# Substitutions at an antibody interface with methionine–tRNA ligase

The target was bacterial methionine–tRNA ligase, the enzyme that attaches methionine to its tRNA, represented by what may be a single domain. The binding site consisted mainly of strands and adjoining loops, with hydrophobic side chains set among charged ones.

Target sequence: MARPIPGVLDVFSIHKKSCLGEVVVSEETETQEGESVESTALISFEDFTKVELRTARVLEVEPHPKADRLWLLKIDGGDEQRQIVAGVRSHYTADELLGKTIIVVWNLQPAKIRGVESRGMLLAVQDGEVVRLMGPDGKVAPGCRVG

Starting antibody Fv: VH: QVQLQQSGADLVRPGASVKLSCTASGFSMTYQMMHWVKQRPEQGLEWIGRIFADEGDTKYAPKFQDKATLTADTSSNTAYLQLSSLTSEDTAVYYCGRDIFTNSWGQGTTLTVSS VL: DIVMTQSQKLMSTSVGDRVSITCKASQIVNNNVAWYQQKPGQSPKPLIYLAEILDTGVPDRFTGSGSGTDFTLTINNVQSDDLADYFCLQNFKFRLTFGAGTKLELK

Predicted starting complex, target first:
């Protein structure tokens, strides 16, 4: 059986526990017996409502001090500013990120990513080698509920 | 290299207005939240307000609501603080800055209001 | 407003000492705290952001710690060049608020 290329996997299948706010530079956790994930279990509406998604505006972008593939983003969630770490540095320059409205998993458990605390995770689409951030179809305020 | 260059020291009379400038180089101000801060001698720093340069959206501390007006001109990469009806209480050093991820504070502008 | 309290207004020290300057927020601000150094006649110089990350060019004898409401700036092996005022600030909200400052002076 062919294994995926080492160190490169579908970002949605390996983002658990590897990196918050990172969609392309997540650590791979693949096992020989690894869970069969080809079937997708249904969730209830109540389970979905546990996730708080909101819009946020990117206010500042800085290189991560200890990782050259990561950005530090300061984001405005409307009533609160915070930082997230994002693994989109090979896909977006800082200027391209500044001022963007993105969608953030706001109630994700904080985690340290290469020594910096990240308080949320942006959403992105991976289409082969192409990665694009998710955002609203038009201009909206930061801090809007996404549902 | 990121820099914020503020206008030079100014001496003005009470009752006048003044417009202080803050020009960015090394980054675009267009999508930035820009802050203005006041520091009087022997006193701490006071937040005046902030502006989103592209939208012109402003927020002010209550004590500056009728004193300060923030504007920005993205084509010149410059933010402005206008102070009106000047009194001796407005004698201070005024700083512009973007958020604290970076060391992007201007050098300060000394304003002296004297009769 | 989020009040940032620096209870120590003045600290006397000697070259080579270790000093700790404290800052307390009136509500939880997570790690959204920065530390600034200011010398007479100069603009504030950033030292630390996100409570513990050194700004570019800041000596590693400066360290920041804390989360939530209680924050500390520690200076190890104090040098004469470190004698200055030190301020904390919070950027949890866009309305920035600052500590009143702690002056570090030589004994």
């Amino acid at each position: 059986m062919a294994r995926p290329i080492p160190g490169v996997l579908d970002v949605f299948s390996i983002h658990k526990k590897s990196c918050l706010g990172e969609v392309v530079v997540s650590e791979e956790t693949e096992t020989q017996e690894g869970e069969s994930v080809e079937s997708t279990a249904l969730i209830s509406f109540e389970d979905f409502t546990k996730v708080e998604l909101r819009t946020a505006r990117v206010l500042e972008v800085e290189p991560h001090p200890k990782a050259d593939r990561l950005w530090l983003l300061k984001i405005d969630g409307g009533d609160e500013q915070r930082q997230i770490v994002a693994g989109v540095r090979s896909h977006y320059t800082a200027d391209e990120l500044l001022g963007k409205t993105i969608i953030v998993v706001w109630n994700l458990q904080p985690a340290k990513i290469r020594g910096v605390e990240s308080r949320g995770m942006l959403l992105a689409v991976q289409d082969g080698e192409v990665v694009r951030l998710m955002g609203p179809d038009g201009k909206v305020a930061p801090g809007c509920r996404v549902g | 290299q990121v820099q914020l260059q503020q206008s030079g020291a100014d001496l003005v009379r009470p009752g006048a207005s003044v417009k202080l400038s803050c020009t960015a180089s090394g980054f675009s101000m267009t999508y930035q939240m820009m802050h203005w801060v006041k520091q009087r001698p022997e006193q701490g720093l006071e937040w005046i307000g902030r502006i989103f340069a592209d939208e012109g959206d402003t927020k002010y501390a209550p004590k500056f609501q009728d004193k300060a007006t923030l504007t920005a001109d993205t084509s010149s990469n410059t933010a402005y603080l206008q102070l009106s009806s000047l009194t001796s209480e407005d004698t201070a050093v005024y700083y512009c800055g973007r958020d604290i991820f970076t060391n992007s504070w201007g050098q300060g502008t000394t304003l002296t209001v004297s009769s | 407003d989020i009040v940032m309290t620096q209870s120590q207004k003045l600290m006397s020290t000697s070259v080579g000492d270790r000093v700790s300057i404290t800052c307390k927020a009136s509500q939880i601000v997570n790690n959204n705290v920065a530390w600034y150094q200011q010398k007479p006649g100069q603009s504030p110089k950033p030292l630390i952001y996100l409570a513990e990350i050194l700004d570019t060019g800041v000596p590693d004898r400066f360290t920041g710690s804390g989360s939530g409401t209680d924050f500390t700036l520690t200076i190890n092996n104090v040098q004469s060049d470190d004698l200055a005022d030190y301020f904390c600030l919070q950027n949890f909200k866009f309305r920035l608020t600052f500590g009143a400052g702690t002056k570090l002076e030589l004994k």

All structures and binding outcomes were computed, and none rested on an experimental measurement. Numbering runs sequentially along each chain, with antibody residues labelled heavy or light. A script chose the substitutions, and each variant was compared with the parent sequence, the best design at that point.

## CDR-H3 and the light-chain surface

The variant combining heavy F101G and light E52W showed reduced predicted binding. In the parent sequence, heavy Phe101 in CDR-H3 lay against target Glu60, Glu62, Leu73, Lys74 and Gln83, while light Glu52 in CDR-L2 formed a salt bridge with target Lys112. Glycine removed the ring and tryptophan the charge, and the complex could not be modelled reliably. Either loss could have been responsible.

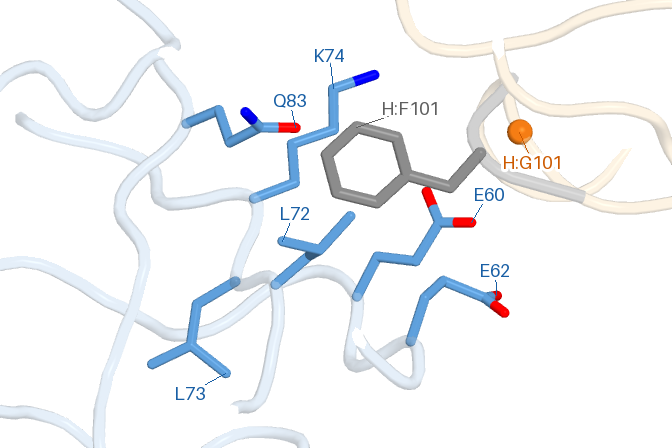
Heavy F101G, with the old residue in gray, the new in orange, and target residues including Glu60, Glu62 and Lys74 in blue. Throughout, dashed lines are the polar contacts of just the one model drawn; some don't hold up in repeat predictions, and the text doesn't count them.

There was reason to expect that heavy T102I made binding weaker. Heavy Thr102, also in CDR-H3, had rested against target Glu62. No dependable arrangement emerged for the variant, but a larger, wholly nonpolar side chain may have suited that acidic neighbour less well.

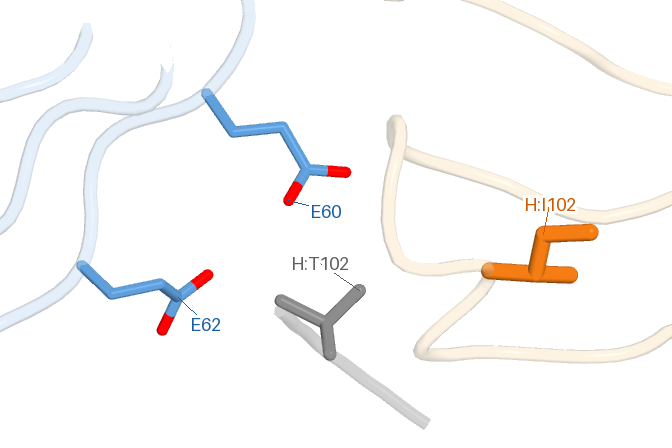
Heavy T102I, laid onto the earlier design's pose, beside target Glu60 and Glu62.

With light N32S and F92L together, interaction was predicted to be disfavoured. Light Asn32 in CDR-L1 had only grazed target Gln81, Arg82 and Gln83. Light Phe92 in CDR-L3 had leaned on target Glu80 and shared a backbone hydrogen bond with Gln81. The variant's placement was uncertain, and the effects of the two smaller side chains could not be separated.

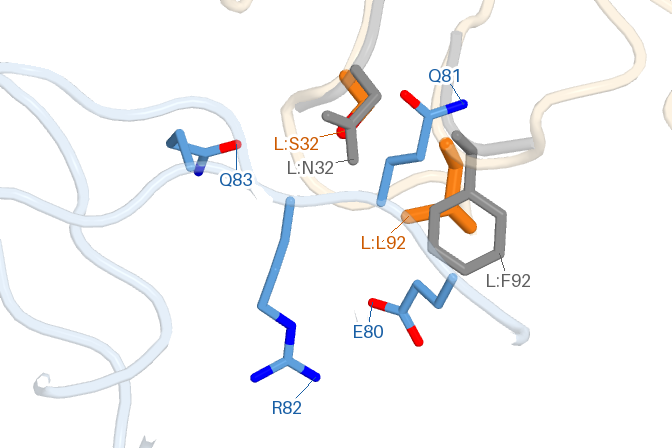
Light F92L and N32S with target Glu80, Gln81, Arg82 and Gln83.

The heavy F101L variant showed lower computed binding. Leucine kept the hydrophobic character of this CDR-H3 position, yet yielded no well-defined complex. This suggested that the surface between target Glu60, Glu62 and Lys74 called for the size or flatness of a ring.

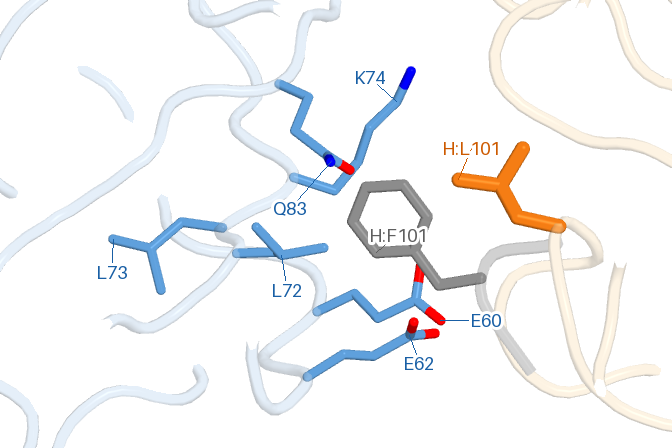
Heavy F101L among target Glu60, Glu62, Leu72, Leu73, Lys74 and Gln83.

Light Y49R was expected to weaken binding. This framework tyrosine had made only glancing contact with target Leu72, and the variant could not be positioned with confidence. A charge beside leucine may have been unfavourable, although so marginal a contact explained little. The starting design remained the parent sequence.

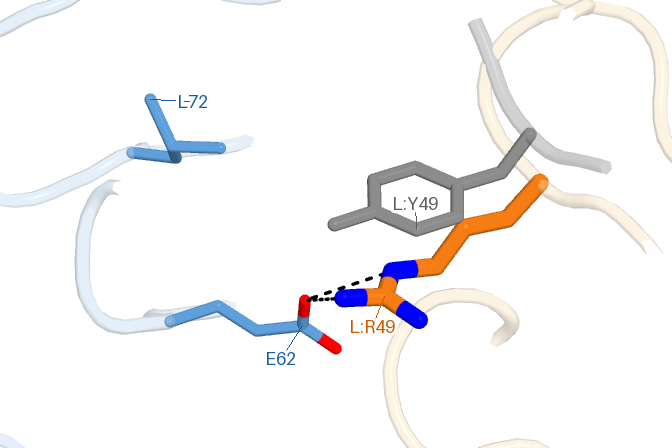
Light Y49R near target Glu62 and Leu72.

## The heavy-chain loops

Under heavy Y31K, interaction was predicted to be favoured, and the substitution was carried forward. The CDR-H1 tyrosine had covered target Leu98 and Gly99, whereas lysine touched only Leu98, a contact its aliphatic stem can supply.

Elsewhere, heavy Asp57 replaced heavy Asp54 as a salt-bridge partner of target Arg57, light Asn32 gained a hydrogen bond to target Lys74, and light Leu50 reached target Leu72. Heavy Arg98 lost its salt bridge to target Glu62, and heavy Asp99 its backbone hydrogen bond to target Glu60. The benefit may therefore have come from a resettling of the whole interface.

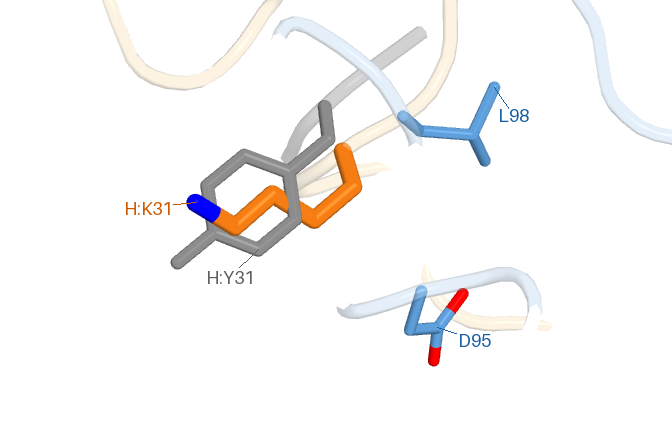
Heavy Y31K near target Asp95 and Leu98, with the old binder laid onto the new pose.

The variant carrying heavy F52L and D99E showed reduced binding in the prediction. In CDR-H2, leucine kept the ring's contact with target Arg57 but no longer reached Leu59. In CDR-H3, glutamate left a negative charge beside target Glu60, as aspartate had. The salt bridge from heavy Asp57 to target Arg57 also disappeared. Lost packing without relief of repulsion was a plausible explanation, though neither substitution was tested alone.

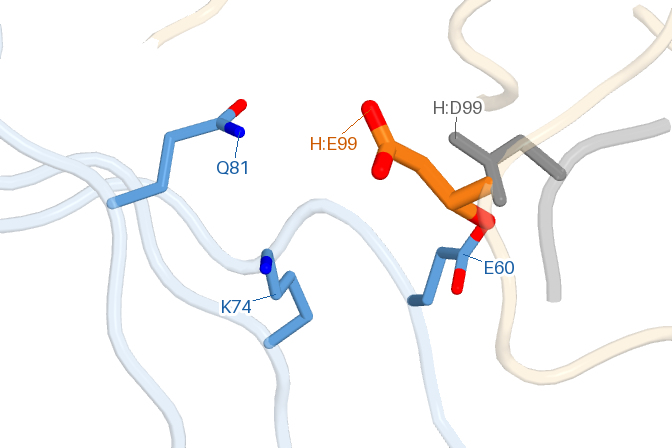
Heavy D99E with target Glu60, Lys74 and Gln81.

There was reason to expect weaker binding from heavy F101K. Lysine hydrogen-bonded to the backbone of target Val61 and still touched Glu62, but gave up the ring's contacts with Glu60, Leu72, Leu73 and Lys74. Hydrogen bonds from heavy Ile100 to target Glu60 and from light Asn31 to target Gln83 were lost too, as was the contact of heavy Lys31 with target Leu98. Like glycine and leucine, lysine apparently could not fill the ring's place.

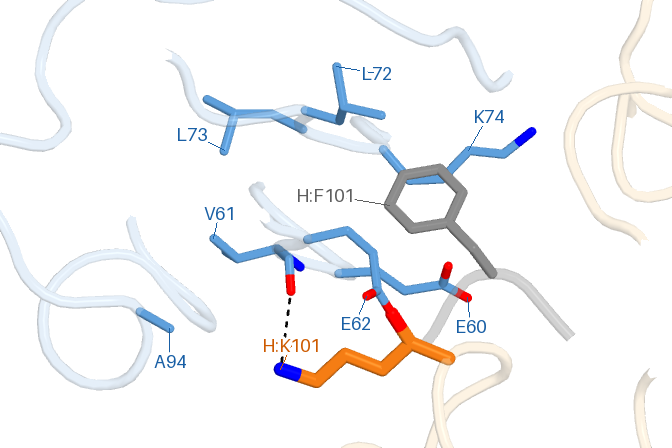
Heavy F101K with target residues including Glu60, Val61, Glu62 and Lys74.

## CDR-L2 and CDR-L3

Under light L50Y, the modelled interaction was disfavoured. The CDR-L2 leucine had sat against target Leu72 and Gln83. Tyrosine retained Gln83 and hydrogen-bonded to target Glu117, but left Leu72. Light Asn31 and Asn32 lost their respective hydrogen bonds to target Gln83 and Lys74, and heavy Asp57 its salt bridge to target Arg57. The bulkier residue seemed to disturb more than its new bond repaid.

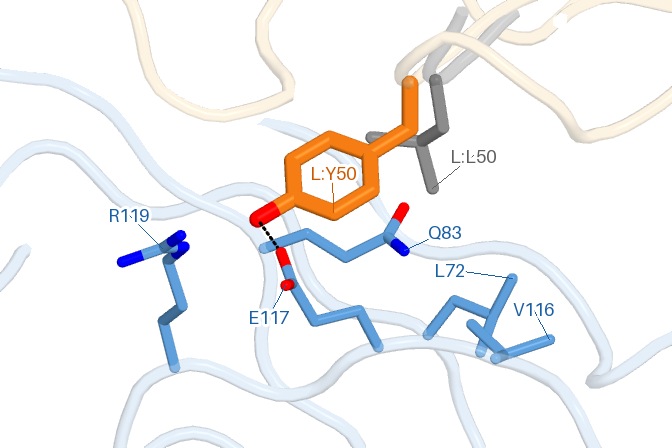
Light L50Y with target residues including Leu72, Gln83 and Glu117.

The light F92Q variant showed greatly reduced predicted binding. The CDR-L3 phenylalanine had rested on target Glu80, with its backbone bonded to Gln81, and glutamine gave no reliable complex. Since glutamine offers the same backbone groups, the ring may have helped hold this segment in place, consistent with the earlier variant containing leucine here.

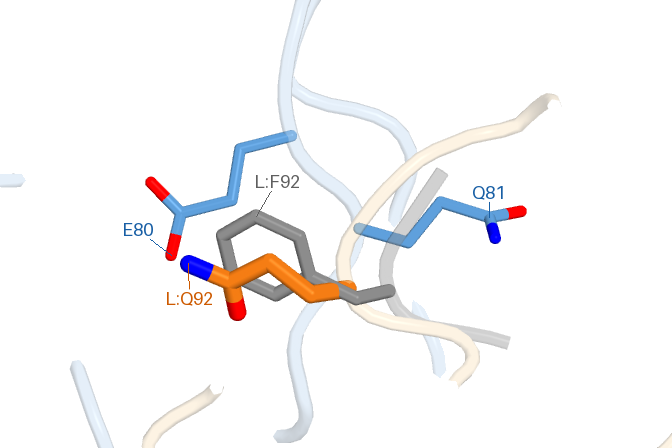
Light F92Q beside target Glu80 and Gln81.

Light N91D was expected to make binding stronger, and it entered the parent sequence. In CDR-L3, the asparagine's hydrogen bonding to target Lys74 gave way to a salt bridge, while the backbone bond to target Gln81 persisted. Aspartate probably helped by adding a complementary charge with little change in shape. Heavy Asp99 also gained a salt bridge to that lysine, and heavy Thr102 a backbone hydrogen bond to target Glu60. In exchange, light Asn32 released target Lys74 and heavy Phe101 left target Leu73.

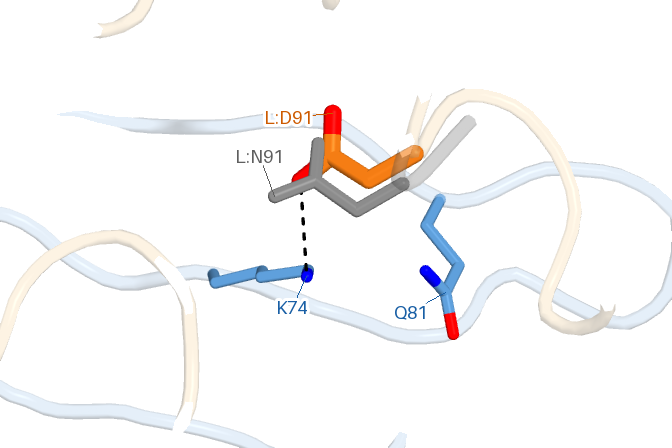
Light N91D with target Lys74 and Gln81.

## The centre and flanks of the site

With heavy D99G and light N30Y together, the computed interaction was favoured, and both were retained. Glycine in CDR-H3 surrendered the salt bridge to target Lys74 but removed a negative charge beside target Glu60. Tyrosine in CDR-L1 lay against target Arg119, as asparagine had, while light Asn32 lost a hydrogen bond to the backbone of target Gln81. Relief of repulsion, a broader surface against the arginine, or both could have accounted for the gain.

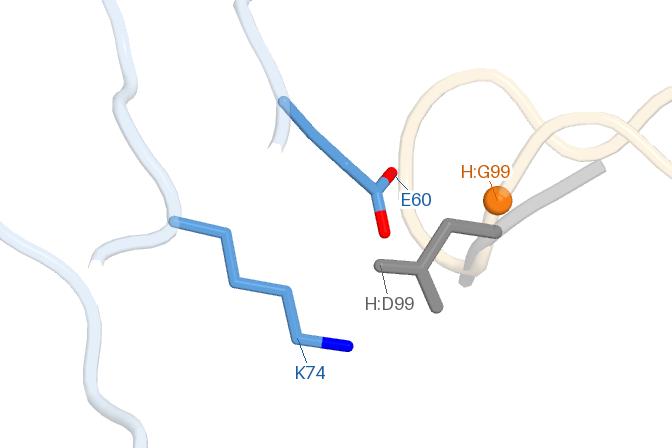
Heavy D99G with target Glu60 and Lys74.

The heavy I100L variant showed diminished binding in the model. This CDR-H3 residue kept its backbone hydrogen bond to target Glu60 and newly touched target Lys74, to which light Asn32 also bonded again. However, heavy Phe101 lost contact with target Gln83. Altered branching may have shifted the neighbouring ring, but the contacts did not clearly explain the result.

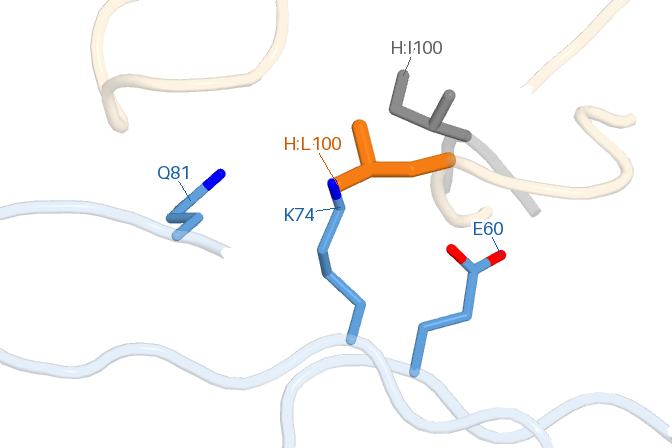
Heavy I100L near target Glu60, Lys74 and Gln81.

There was reason to expect that heavy F52Y with light Y49T made binding much weaker. The new CDR-H2 tyrosine preserved packing against target Arg57 and Leu59. Light Tyr49 had by now settled against target Leu72, whereas threonine made no lasting contact. Packing was also lost between heavy Phe101 and target Gln83, light Ile53 and target Val116, and light Asp91 and target Lys74. These changes pointed towards the missing framework ring, although a cost from the added heavy-chain hydroxyl could not be excluded.

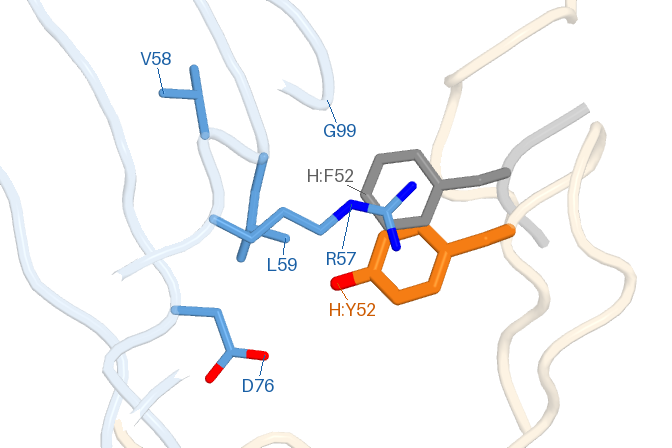
Heavy F52Y with target residues including Arg57, Leu59 and Asp76.

Under light F94L, interaction was predicted to be essentially unaffected, and the parent sequence was kept. Both side chains merely brushed target Gln81 from CDR-L3, which may explain the tolerance. Light Lys93 lost its hydrogen bond to the backbone of target Asp79 without evident cost.

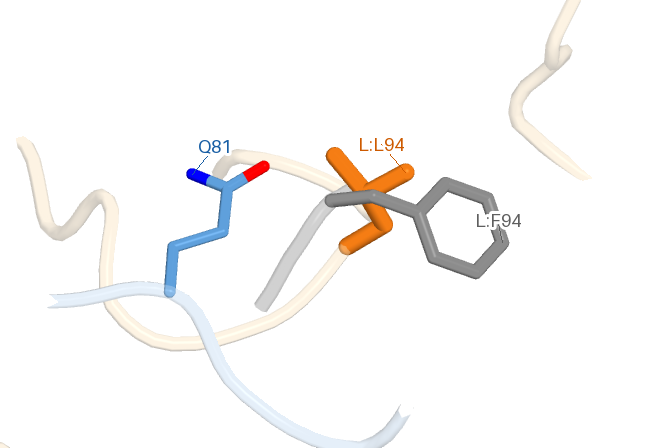
Light F94L beside target Gln81.

## The interface as a whole

The best design carried heavy Y31K and D99G with light N30Y and N91D. Its predicted binding was far better than that of the starting design, and its interface was modelled with confidence.

Final sequence: VH: QVQLQQSGADLVRPGASVKLSCTASGFSMTKQMMHWVKQRPEQGLEWIGRIFADEGDTKYAPKFQDKATLTADTSSNTAYLQLSSLTSEDTAVYYCGRGIFTNSWGQGTTLTVSS VL: DIVMTQSQKLMSTSVGDRVSITCKASQIVYNNVAWYQQKPGQSPKPLIYLAEILDTGVPDRFTGSGSGTDFTLTINNVQSDDLADYFCLQDFKFRLTFGAGTKLELK

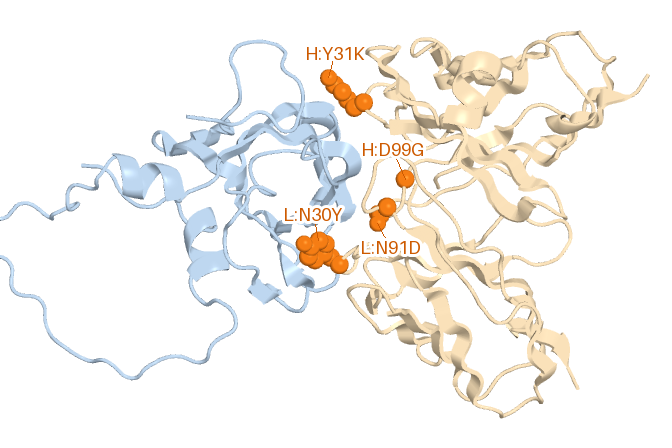
The final complex, with the target in pale blue, the binder in pale orange and the side chains that differ from the start as orange spheres.

The predictions favoured an interface built on heavy Phe101, with the surrounding CDR-H3 backbone bonded to target Glu60, and on light Phe92 against target Glu80. They preferred an acid at light position 91 to meet target Lys74, and lysine over tyrosine at heavy position 31. Glycine at heavy 99 and tyrosine at light 30 were supported only as a pair. Around this core, the best model placed light Tyr49 and Leu50 against target Leu72, heavy Phe52 against target Leu59, and acidic side chains opposite target Arg57, Lys112 and Lys139.

The predictions argued against removing the rings at heavy 101, light 92 or light 49, enlarging light Leu50 to tyrosine, and even the modest exchanges heavy I100L and T102I. They favoured complementary charge that preserved the fit over new hydrogen bonds gained at the expense of established packing.